User: What are the two sequences?

Model: The target is a DUF4286 family protein from Bacteroidales, possibly a single domain of it: MSNFVTVMIIYNTTFHVSDEVERMFLDYIRLQYVPMATADGIMNNPILTRVMGSAHDGGMSYALQMQAESVKELQKWCLGTGKTLSARISTHFGNSVVGFTTMMDVIDIK

The starting binder is a nanobody: QVQLQESGGGLVQAGGSLTLSCAVSGLDILLAQLGWFRQAPGKEREFVAAISGMMEKTYYTDSVKGRFTISRDNAKNTVFLQMNSLKPEDTAVYYCAASRRILLFGKLRPEDFDYWGQGTQVTVSS

Structure prediction before any mutation:
């Protein structure tokens, strides 16, 4: 019997990516961003999706979701690896990629 | 029922300082984007400063860089704007704003924020 509620957290980043850099961005996410983001085991289970119907202003939206086991671990990741990754996206893509994140706790529906 | 309550506005002489506070309820500021906007008479609401939740990233409009500092007290769920070297041009109603979406890349606009305070008047006399 569990005396604890385990709170898994979804870290969702939505990127809006200009058409001009789309292929380069997706290659970067798959080959560089995700491997680095998950290397220390804090962030797990990466899922990359295209947001259907999101074409606008010469770009398309993509969502990358990853999971963390606690707010404390997520904060550690955000201040370390996450900061480095954000800086690298800004350096590589400039204004061609815009991104927001939302943090959601998992609710058991079974 | 997210509520943002600004305080700390008032009248100050040019060159002076003020600290604005924004008490937040119904939203954990660690999980949110918090920002300050201002609106002078006859002007559109403009971005002043913002702080990203647990990323601790700060943003400033060019006209306030080096003079204004955004900060927060997570235990009190409160965000601050320290305004130094105030100028008559800083006279405006200052608004605290919040969003559950945290900017990682790009620029913040008023439409990126879902919750707004009622505003506090800052008046800088020459």
């Amino acid at each position: 019997m569990s005396n604890f509620v385990t709170v898994m957290i979804i870290y969702n980043t939505t990127f809006h990516v200009s058409d001009e850099v789309e292929r380069m961005f997706l290659d970067y996410i798959r080959l560089q961003y995700v491997p680095m983001a998950t290397a220390d085991g804090i962030m797990n289970n990466p899922i990359l999706t295209r947001v259907m119907g999101s074409a606008h202003d010469g770009g398309m939206s993509y969502a990358l979701q990853m999971q963390a086991e606690s707010v404390k671990e997520l904060q550690k990741w955000c201040l370390g690896t996450g900061k480095t990754l954000s800086a690298r996206i800004s350096t590589h893509f400039g204004n061609s990629v815009v991104g927001f994140t939302t943090m959601m706790d998992v609710i058991d529906i079974k | 029922q997210v509520q943002l309550q600004e305080s700390g506005g008032g009248l100050v002489q040019a060159g002076g300082s003020l600290t604005l506070s924004c008490a937040v309820s119904g939203l954990d500021i660690l999980l949110a984007q918090l920002g300050w906007f201002r609106q002078a008479p006859g002007k559109e609401r403009e971005f002043v400063a913002a702080i990203s939740g647990m990323m601790e990233k700060t943003y400033y409009t060019d006209s306030v860089k080096g003079r204004f500092t955004i900060s927060r007290d997570n235990a009190k769920n409160t965000v601050f704007l320290q305004m130094n070297s105030l100028k008559p041009e800083d006279t405006a109603v200052y608004y605290c704003a919040a969003s559950r979406r945290i900017l990682l890349f790009g620029k913040l606009r008023p439409e990126d924020f879902d919750y707004w305070g009622q505003g506090t008047q800052v008046t800088v006399s020459s």

User: Where do they meet?

Model: The nanobody's CDR3 loop runs along a target strand, forming backbone hydrogen bonds with Gly99 and Thr101 and lying against Phe100. Its CDR2 loop meets the target helix bearing Leu74, Gln75, Cys78 and Leu79. Numbering is sequential along each chain and follows no antibody scheme.

All structures and binding effects here come from computation, not measurement. Each design makes one change to the baseline, the best binder so far.

User: Does changing methionine 54 to phenylalanine make a better or a worse binder?

Model: A better one, as predicted. In CDR2, Met54 rests against the target's Leu74, Gln75, Cys78 and Met103. Phe54 keeps all four, reaches Val71 and adds a backbone hydrogen bond to Gln75. Elsewhere, the binder's Leu108 gains contact with the target's Phe100, while its Met55 loses the target's Met103. The broad, rigid ring probably covers this largely hydrophobic patch more fully. This design becomes the baseline.

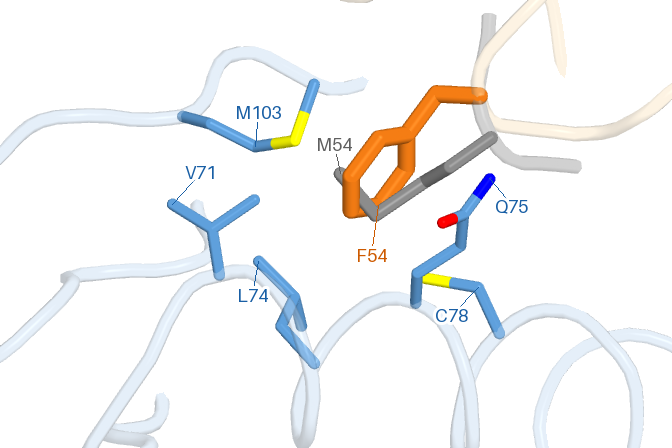
Methionine 54 to phenylalanine, with the old side chain gray, the new one orange, and the target's Val71, Leu74, Gln75, Cys78 and Met103 blue. Here and below, any dashes link polar atoms that lie close in one sampled model; the text follows the consensus of the predictions, so the two can differ.

User: How does aspartate 112 to threonine affect the bound state?

Model: Its predicted stability is about the same. Either side chain at this CDR3 position touches the target's Phe100, although the binder's Leu108 now loses that ring. The negative charge seems unimportant here, and the baseline stays.

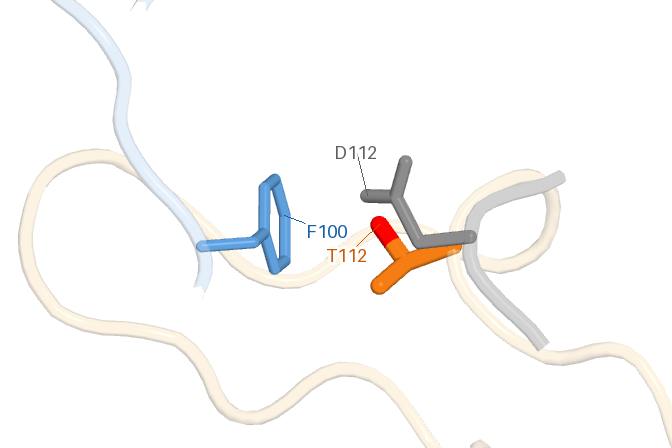
Aspartate 112 to threonine, beside the target's Phe100.

User: Which way does binding move with glycine 53 to alanine?

Model: Upward, in the prediction. This CDR2 residue only grazes the target's Gln75 before and after, so contacts don't explain the gain. Alanine allows fewer backbone conformations than glycine and may steady the loop beside Phe54. The baseline now carries both Ala53 and Phe54.

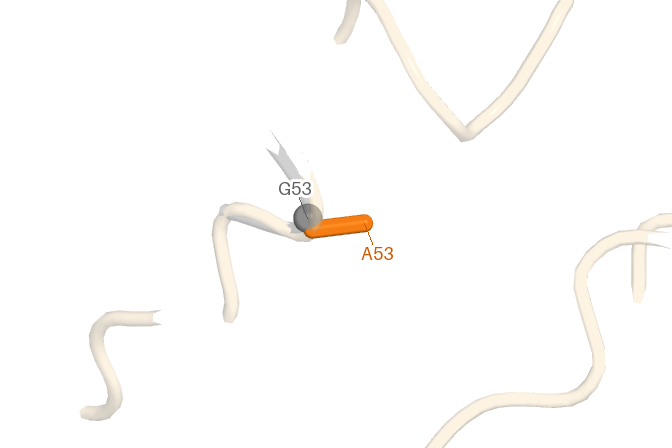
Glycine 53 to alanine, with no target residue close enough to draw.

User: Tighter or looser after leucine 34 to methionine?

Model: Neither, by the prediction. This CDR1 position has no lasting contact with the target in either form, which fits a neutral exchange of similar hydrophobic side chains. Leu34 stays.

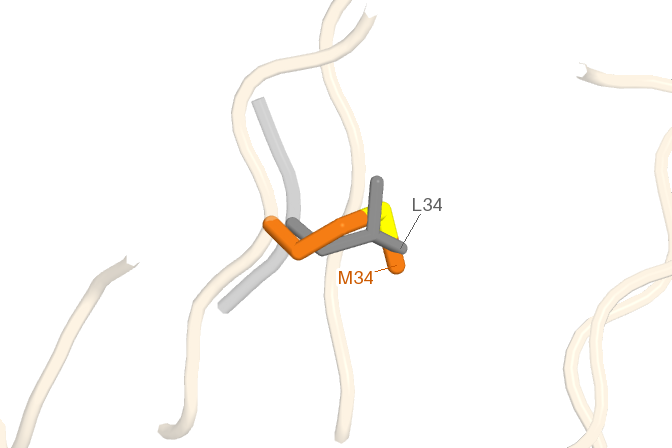
Leucine 34 to methionine, with no target residue within drawing range.

User: With Ala53 in place, is aspartate 112 to threonine better or worse?

Model: The predicted binding is again comparable. Thr112 keeps aspartate's contact with the target's Phe100, and the binder's Leu108 again loses its own. The baseline keeps Asp112.

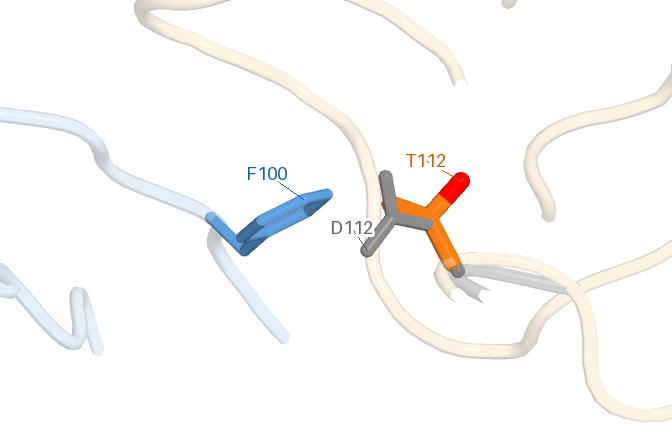
Aspartate 112 to threonine, again shown with the target's Phe100.

User: What does methionine 55 to tryptophan do to the bound state?

Model: It is predicted to destabilise it. Met55, in CDR2, sits against the target's Tyr11 and Cys78. Tryptophan keeps both and adds Gly82, so the loss isn't explained by missing contacts. Its bulky, rigid rings may fit less comfortably between strand and helix than flexible methionine. Met55 stays.

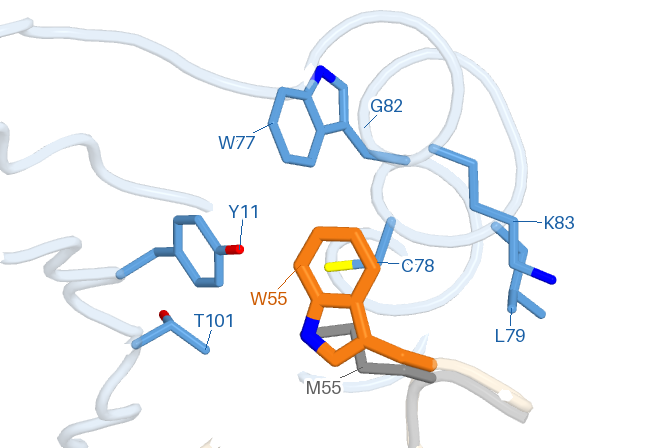
Methionine 55 to tryptophan, among target residues including Tyr11, Cys78 and Gly82.

User: Where does binding go with leucine 108 to valine?

Model: Nowhere; the prediction stays flat. Leu108, in CDR3, leans on the target's Phe100, while the shorter valine makes no steady target contact. That contact appears dispensable, and the baseline is unchanged.

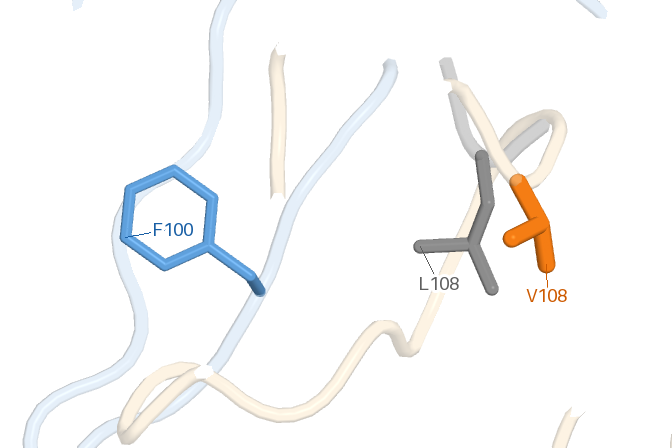
Leucine 108 to valine, near the target's Phe100.

User: Is binding tighter or looser after phenylalanine 54 back to methionine?

Model: Looser, as modelled. The binder gives up the target's Val71 and the backbone hydrogen bond to Gln75. Its Leu108 also leaves the target's Phe100, though its Ile102 gains the target's Met103. The ring's advantage therefore holds alongside Ala53, and Phe54 stays.

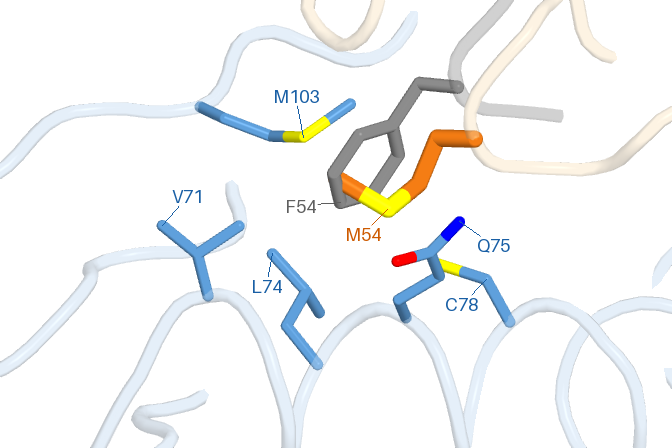
Phenylalanine 54 to methionine, against the target's Val71, Leu74, Gln75, Cys78 and Met103.

User: Does leucine 103 to proline give a better or a worse binder?

Model: A far worse one is predicted. The binder's Leu103 lies on the target's Phe100, whereas proline only brushes Gly99 and Phe100. Its CDR3 neighbours rearrange: Ile102 loses its packing on the target's Thr101, and Phe105 loses Phe15 and Ser86. Leu104 gains the target's Phe15 and Gly99, plus a backbone hydrogen bond to Ser86. Proline's constrained backbone probably distorts the stretch that pairs with the target strand. Leu103 stays.

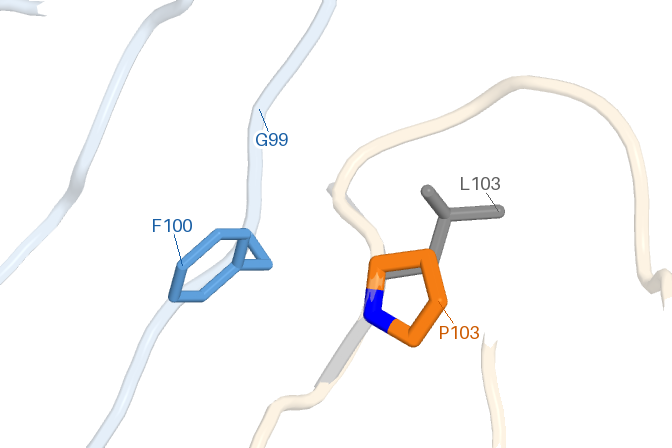
Leucine 103 to proline, beside the target's Gly99 and Phe100.

User: How does the bound state respond to phenylalanine 54 to leucine?

Model: It is less stable in the prediction. Leucine retains the target's Gln75, Cys78 and Met103, including the backbone hydrogen bond, but misses Val71 and Leu74. Taken with methionine, this suggests that reach across the helix matters, and that being hydrophobic is not enough. The baseline keeps Phe54.

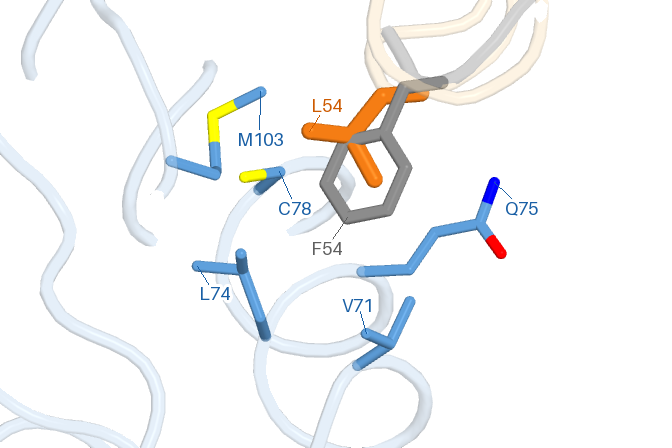
Phenylalanine 54 to leucine, with the target's Val71, Leu74, Gln75, Cys78 and Met103.

User: In which direction does isoleucine 102 to proline move binding?

Model: Sharply downward, in the prediction. The binder's Ile102 touches the target's Thr101 and pairs with it backbone to backbone. With proline, no reliable bound arrangement emerges, so its contacts are unknown. Proline lacks a backbone NH and plausibly disrupts that pairing. Ile102 stays.

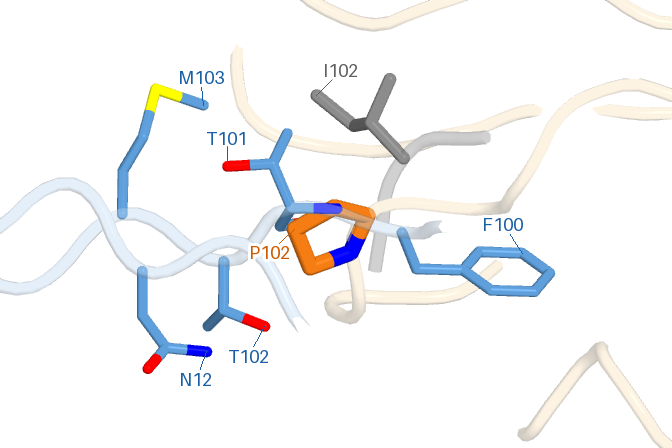
Isoleucine 102 to proline, with the variant laid onto the earlier design's pose near the target's Asn12, Phe100, Thr101, Thr102 and Met103.

User: Tighter or looser with leucine 108 to tyrosine?

Model: Much looser, as computed. Tyr108 loses the target's Phe100 and finds no stable replacement. The binder's Leu103 also loses Phe100, and its Ile102 and Leu104 stop packing on the target's Thr101, though Leu104 gains Gly99. Valine lost this position's contact harmlessly, so the likelier problem is a large ring disturbing the rest of CDR3. Leu108 stays.

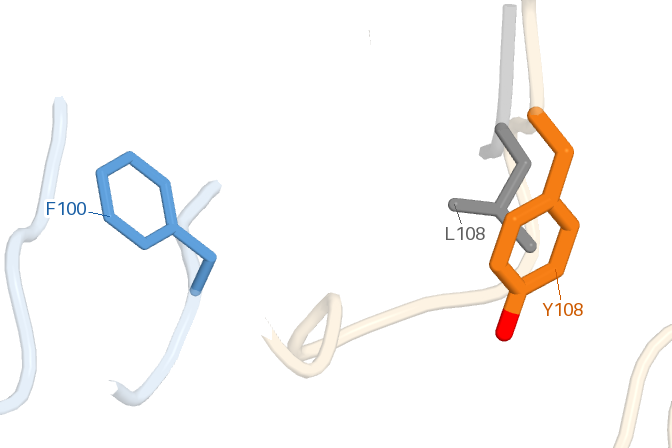
Leucine 108 to tyrosine, near the target's Phe100.

User: Is the binder better or worse with leucine 108 to isoleucine?

Model: Neither; it is predicted to stay comparable. Like valine, isoleucine lets go of the target's Phe100 while the other contacts hold. Modest aliphatic side chains seem interchangeable here, and the baseline stands.

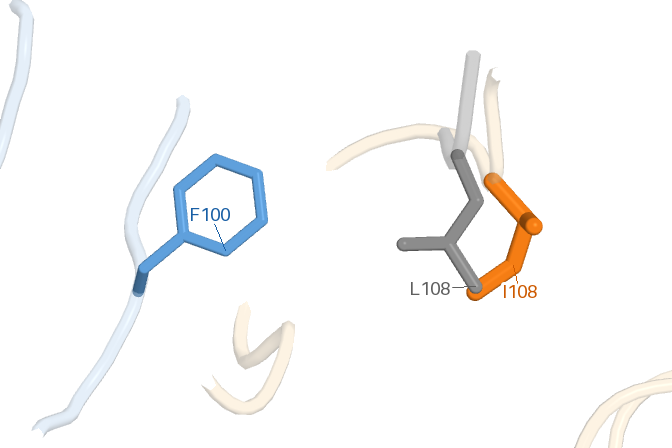
Leucine 108 to isoleucine, shown with the target's Phe100.

User: What is the impact of arginine 100 to asparagine on the bound state?

Model: It is essentially unaltered in the model. Both residues at this CDR3 position only skim the target's Thr101 and Thr102, so arginine's length and charge appear to contribute little. The binder keeps Arg100.

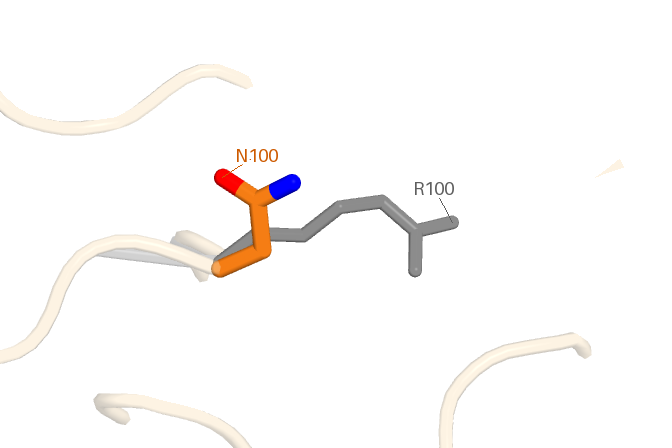
Arginine 100 to asparagine, with no target residue near enough to show.

User: Which way does leucine 104 to phenylalanine take binding?

Model: Steeply downward, by the prediction. Leu104, in CDR3, nestles against the target's Thr13 and Thr101 and shares a backbone hydrogen bond with Gly99. Phenylalanine keeps the bond but trades both threonines for Ser86. The binder's Ile102 also loses its packing on the target's Thr101, and its Leu103 and Leu108 lose Phe100. The ring may be too large for leucine's space, shifting the loop. Leu104 stays.

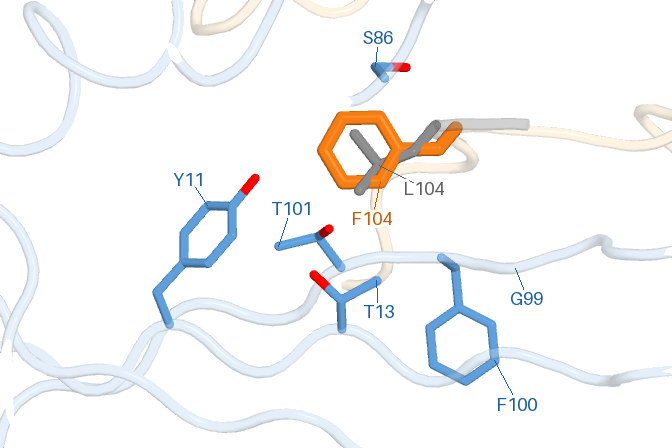
Leucine 104 to phenylalanine, among target residues including Thr13, Ser86, Gly99 and Thr101.

User: And leucine 104 to serine, tighter or looser?

Model: Far looser, as predicted. Serine keeps the backbone bond to the target's Gly99 and adds a hydrogen bond to Thr101 and a backbone one to Ser86. However, leucine's packing on both threonines goes, as does that of the binder's Ile102 on Thr101. The new polar contacts apparently cannot replace a snug hydrophobic fit. The baseline holds.

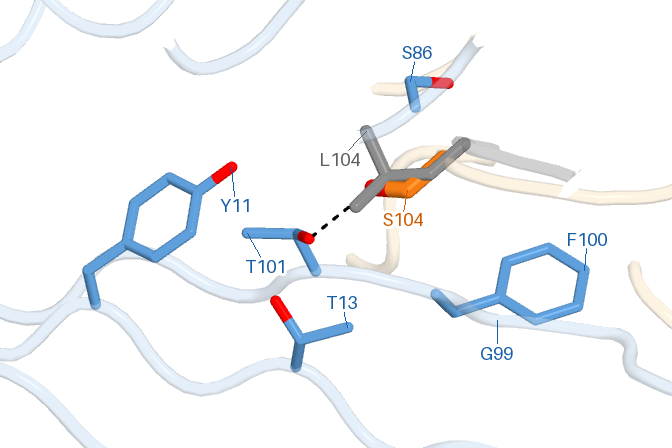
Leucine 104 to serine, with target residues including Thr13, Ser86, Gly99 and Thr101.

User: Does leucine 104 to arginine leave the binder better or worse?

Model: Much worse, in the prediction. Arginine keeps the target's Gly99 bond and Thr101 contact, adds Phe100 and hydrogen bonds to Tyr11, but loses Thr13. Elsewhere, the binder's Phe54 loses its hydrogen bond to Gln75, Met55 loses Tyr11, and Leu108 loses Phe100. A long, charged side chain probably crowds this spot. All three replacements keep the backbone bond and lose Thr13, which points to side-chain fit. Leu104 remains.

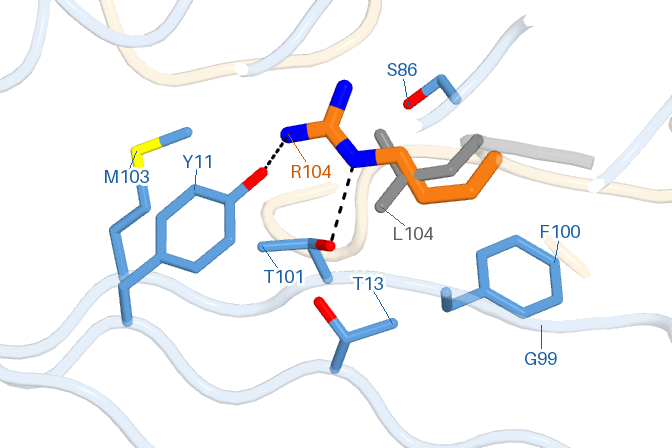
Leucine 104 to arginine, among target residues including Tyr11, Thr13, Gly99, Phe100 and Thr101.

User: How does glycine 106 to aspartate bear on the bound state?

Model: It is predicted to destabilise it greatly. Gly106, in CDR3, lightly touches the target's Val98, and aspartate makes no steady contact. Next door, the binder's Phe105 loses its backbone bond to the target's Gly99. The binder's Ile102 swaps packing on Thr101 for the target's Met103, and Leu108 loses Phe100. Glycine may permit a backbone turn that aspartate resists. Gly106 stays.

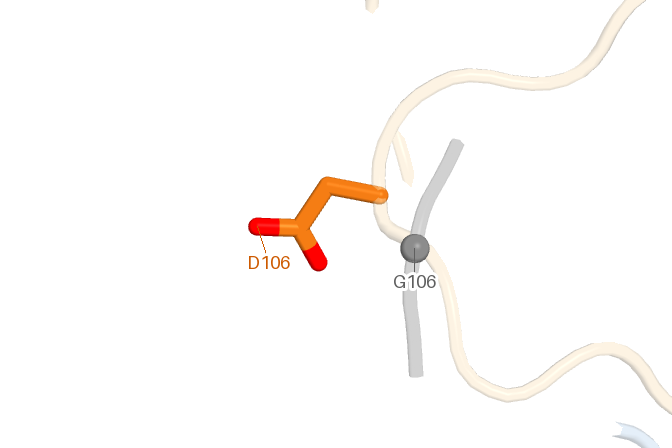
Glycine 106 to aspartate, with the old binder laid onto the new pose and no target residue close enough to draw.

User: Where does phenylalanine 105 to serine move binding?

Model: A long way down, as modelled. Phe105, in CDR3, fits among the target's Phe15, Ser86, Ile89, Val98 and Gly99, with a backbone bond to Gly99. Serine retains only a faint touch on Gly99. The binder's Ile102 and Leu104 lose their packing on Thr101, gaining the target's Met103 and Gly99 respectively, and Leu108 loses Phe100. The ring likely anchors the loop in a mostly hydrophobic pocket that serine cannot fill. Phe105 stays.

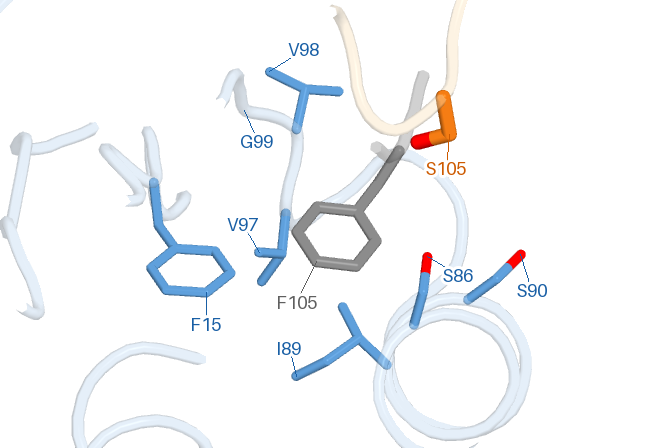
Phenylalanine 105 to serine, among target residues including Phe15, Ser86, Ile89, Val98 and Gly99.

User: Which design comes out best overall?

Model: The one combining glycine 53 to alanine with methionine 54 to phenylalanine. It is predicted to bind far better than the starting nanobody, with a confidently modelled interface: QVQLQESGGGLVQAGGSLTLSCAVSGLDILLAQLGWFRQAPGKEREFVAAISAFMEKTYYTDSVKGRFTISRDNAKNTVFLQMNSLKPEDTAVYYCAASRRILLFGKLRPEDFDYWGQGTQVTVSS

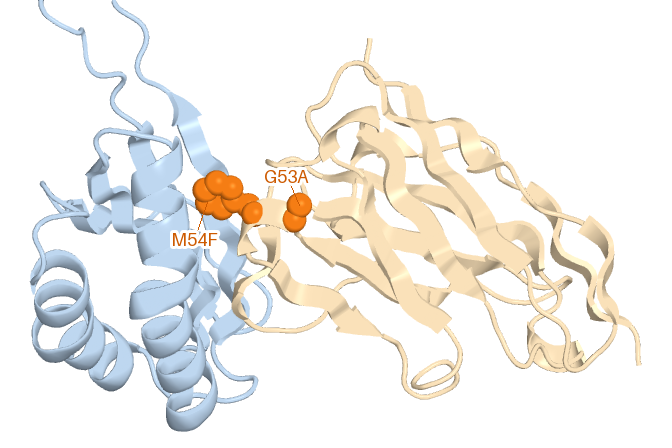
The whole final complex, with the target pale blue, the binder pale orange and the side chains that differ from the start as orange spheres.

User: What does this target want from a binder?

Model: The predictions favor a CDR3 that pairs its backbone with the target's Gly99 and Thr101 and fits hydrophobic side chains around that strand. On the binder, that means Ile102 against Thr101, Leu103 on Phe100, Leu104 against Thr13 and Thr101, and the Phe105 ring by Phe15, Ile89 and Val98, followed by glycine at 106.

In CDR2, they favor phenylalanine at 54, spanning the target's helix from Val71 to Cys78, with alanine before it and flexible methionine after it. Binder positions 34, 100 and 112 tolerate the alternatives tried, and 108 accepts valine or isoleucine.

They disfavor proline at binder positions 102 and 103, large rings at 55, 104 and 108, serine at 104 or 105, arginine at 104 and aspartate at 106. Extra contacts or hydrogen bonds bring no predicted benefit when they come at the cost of the close fit along the target strand.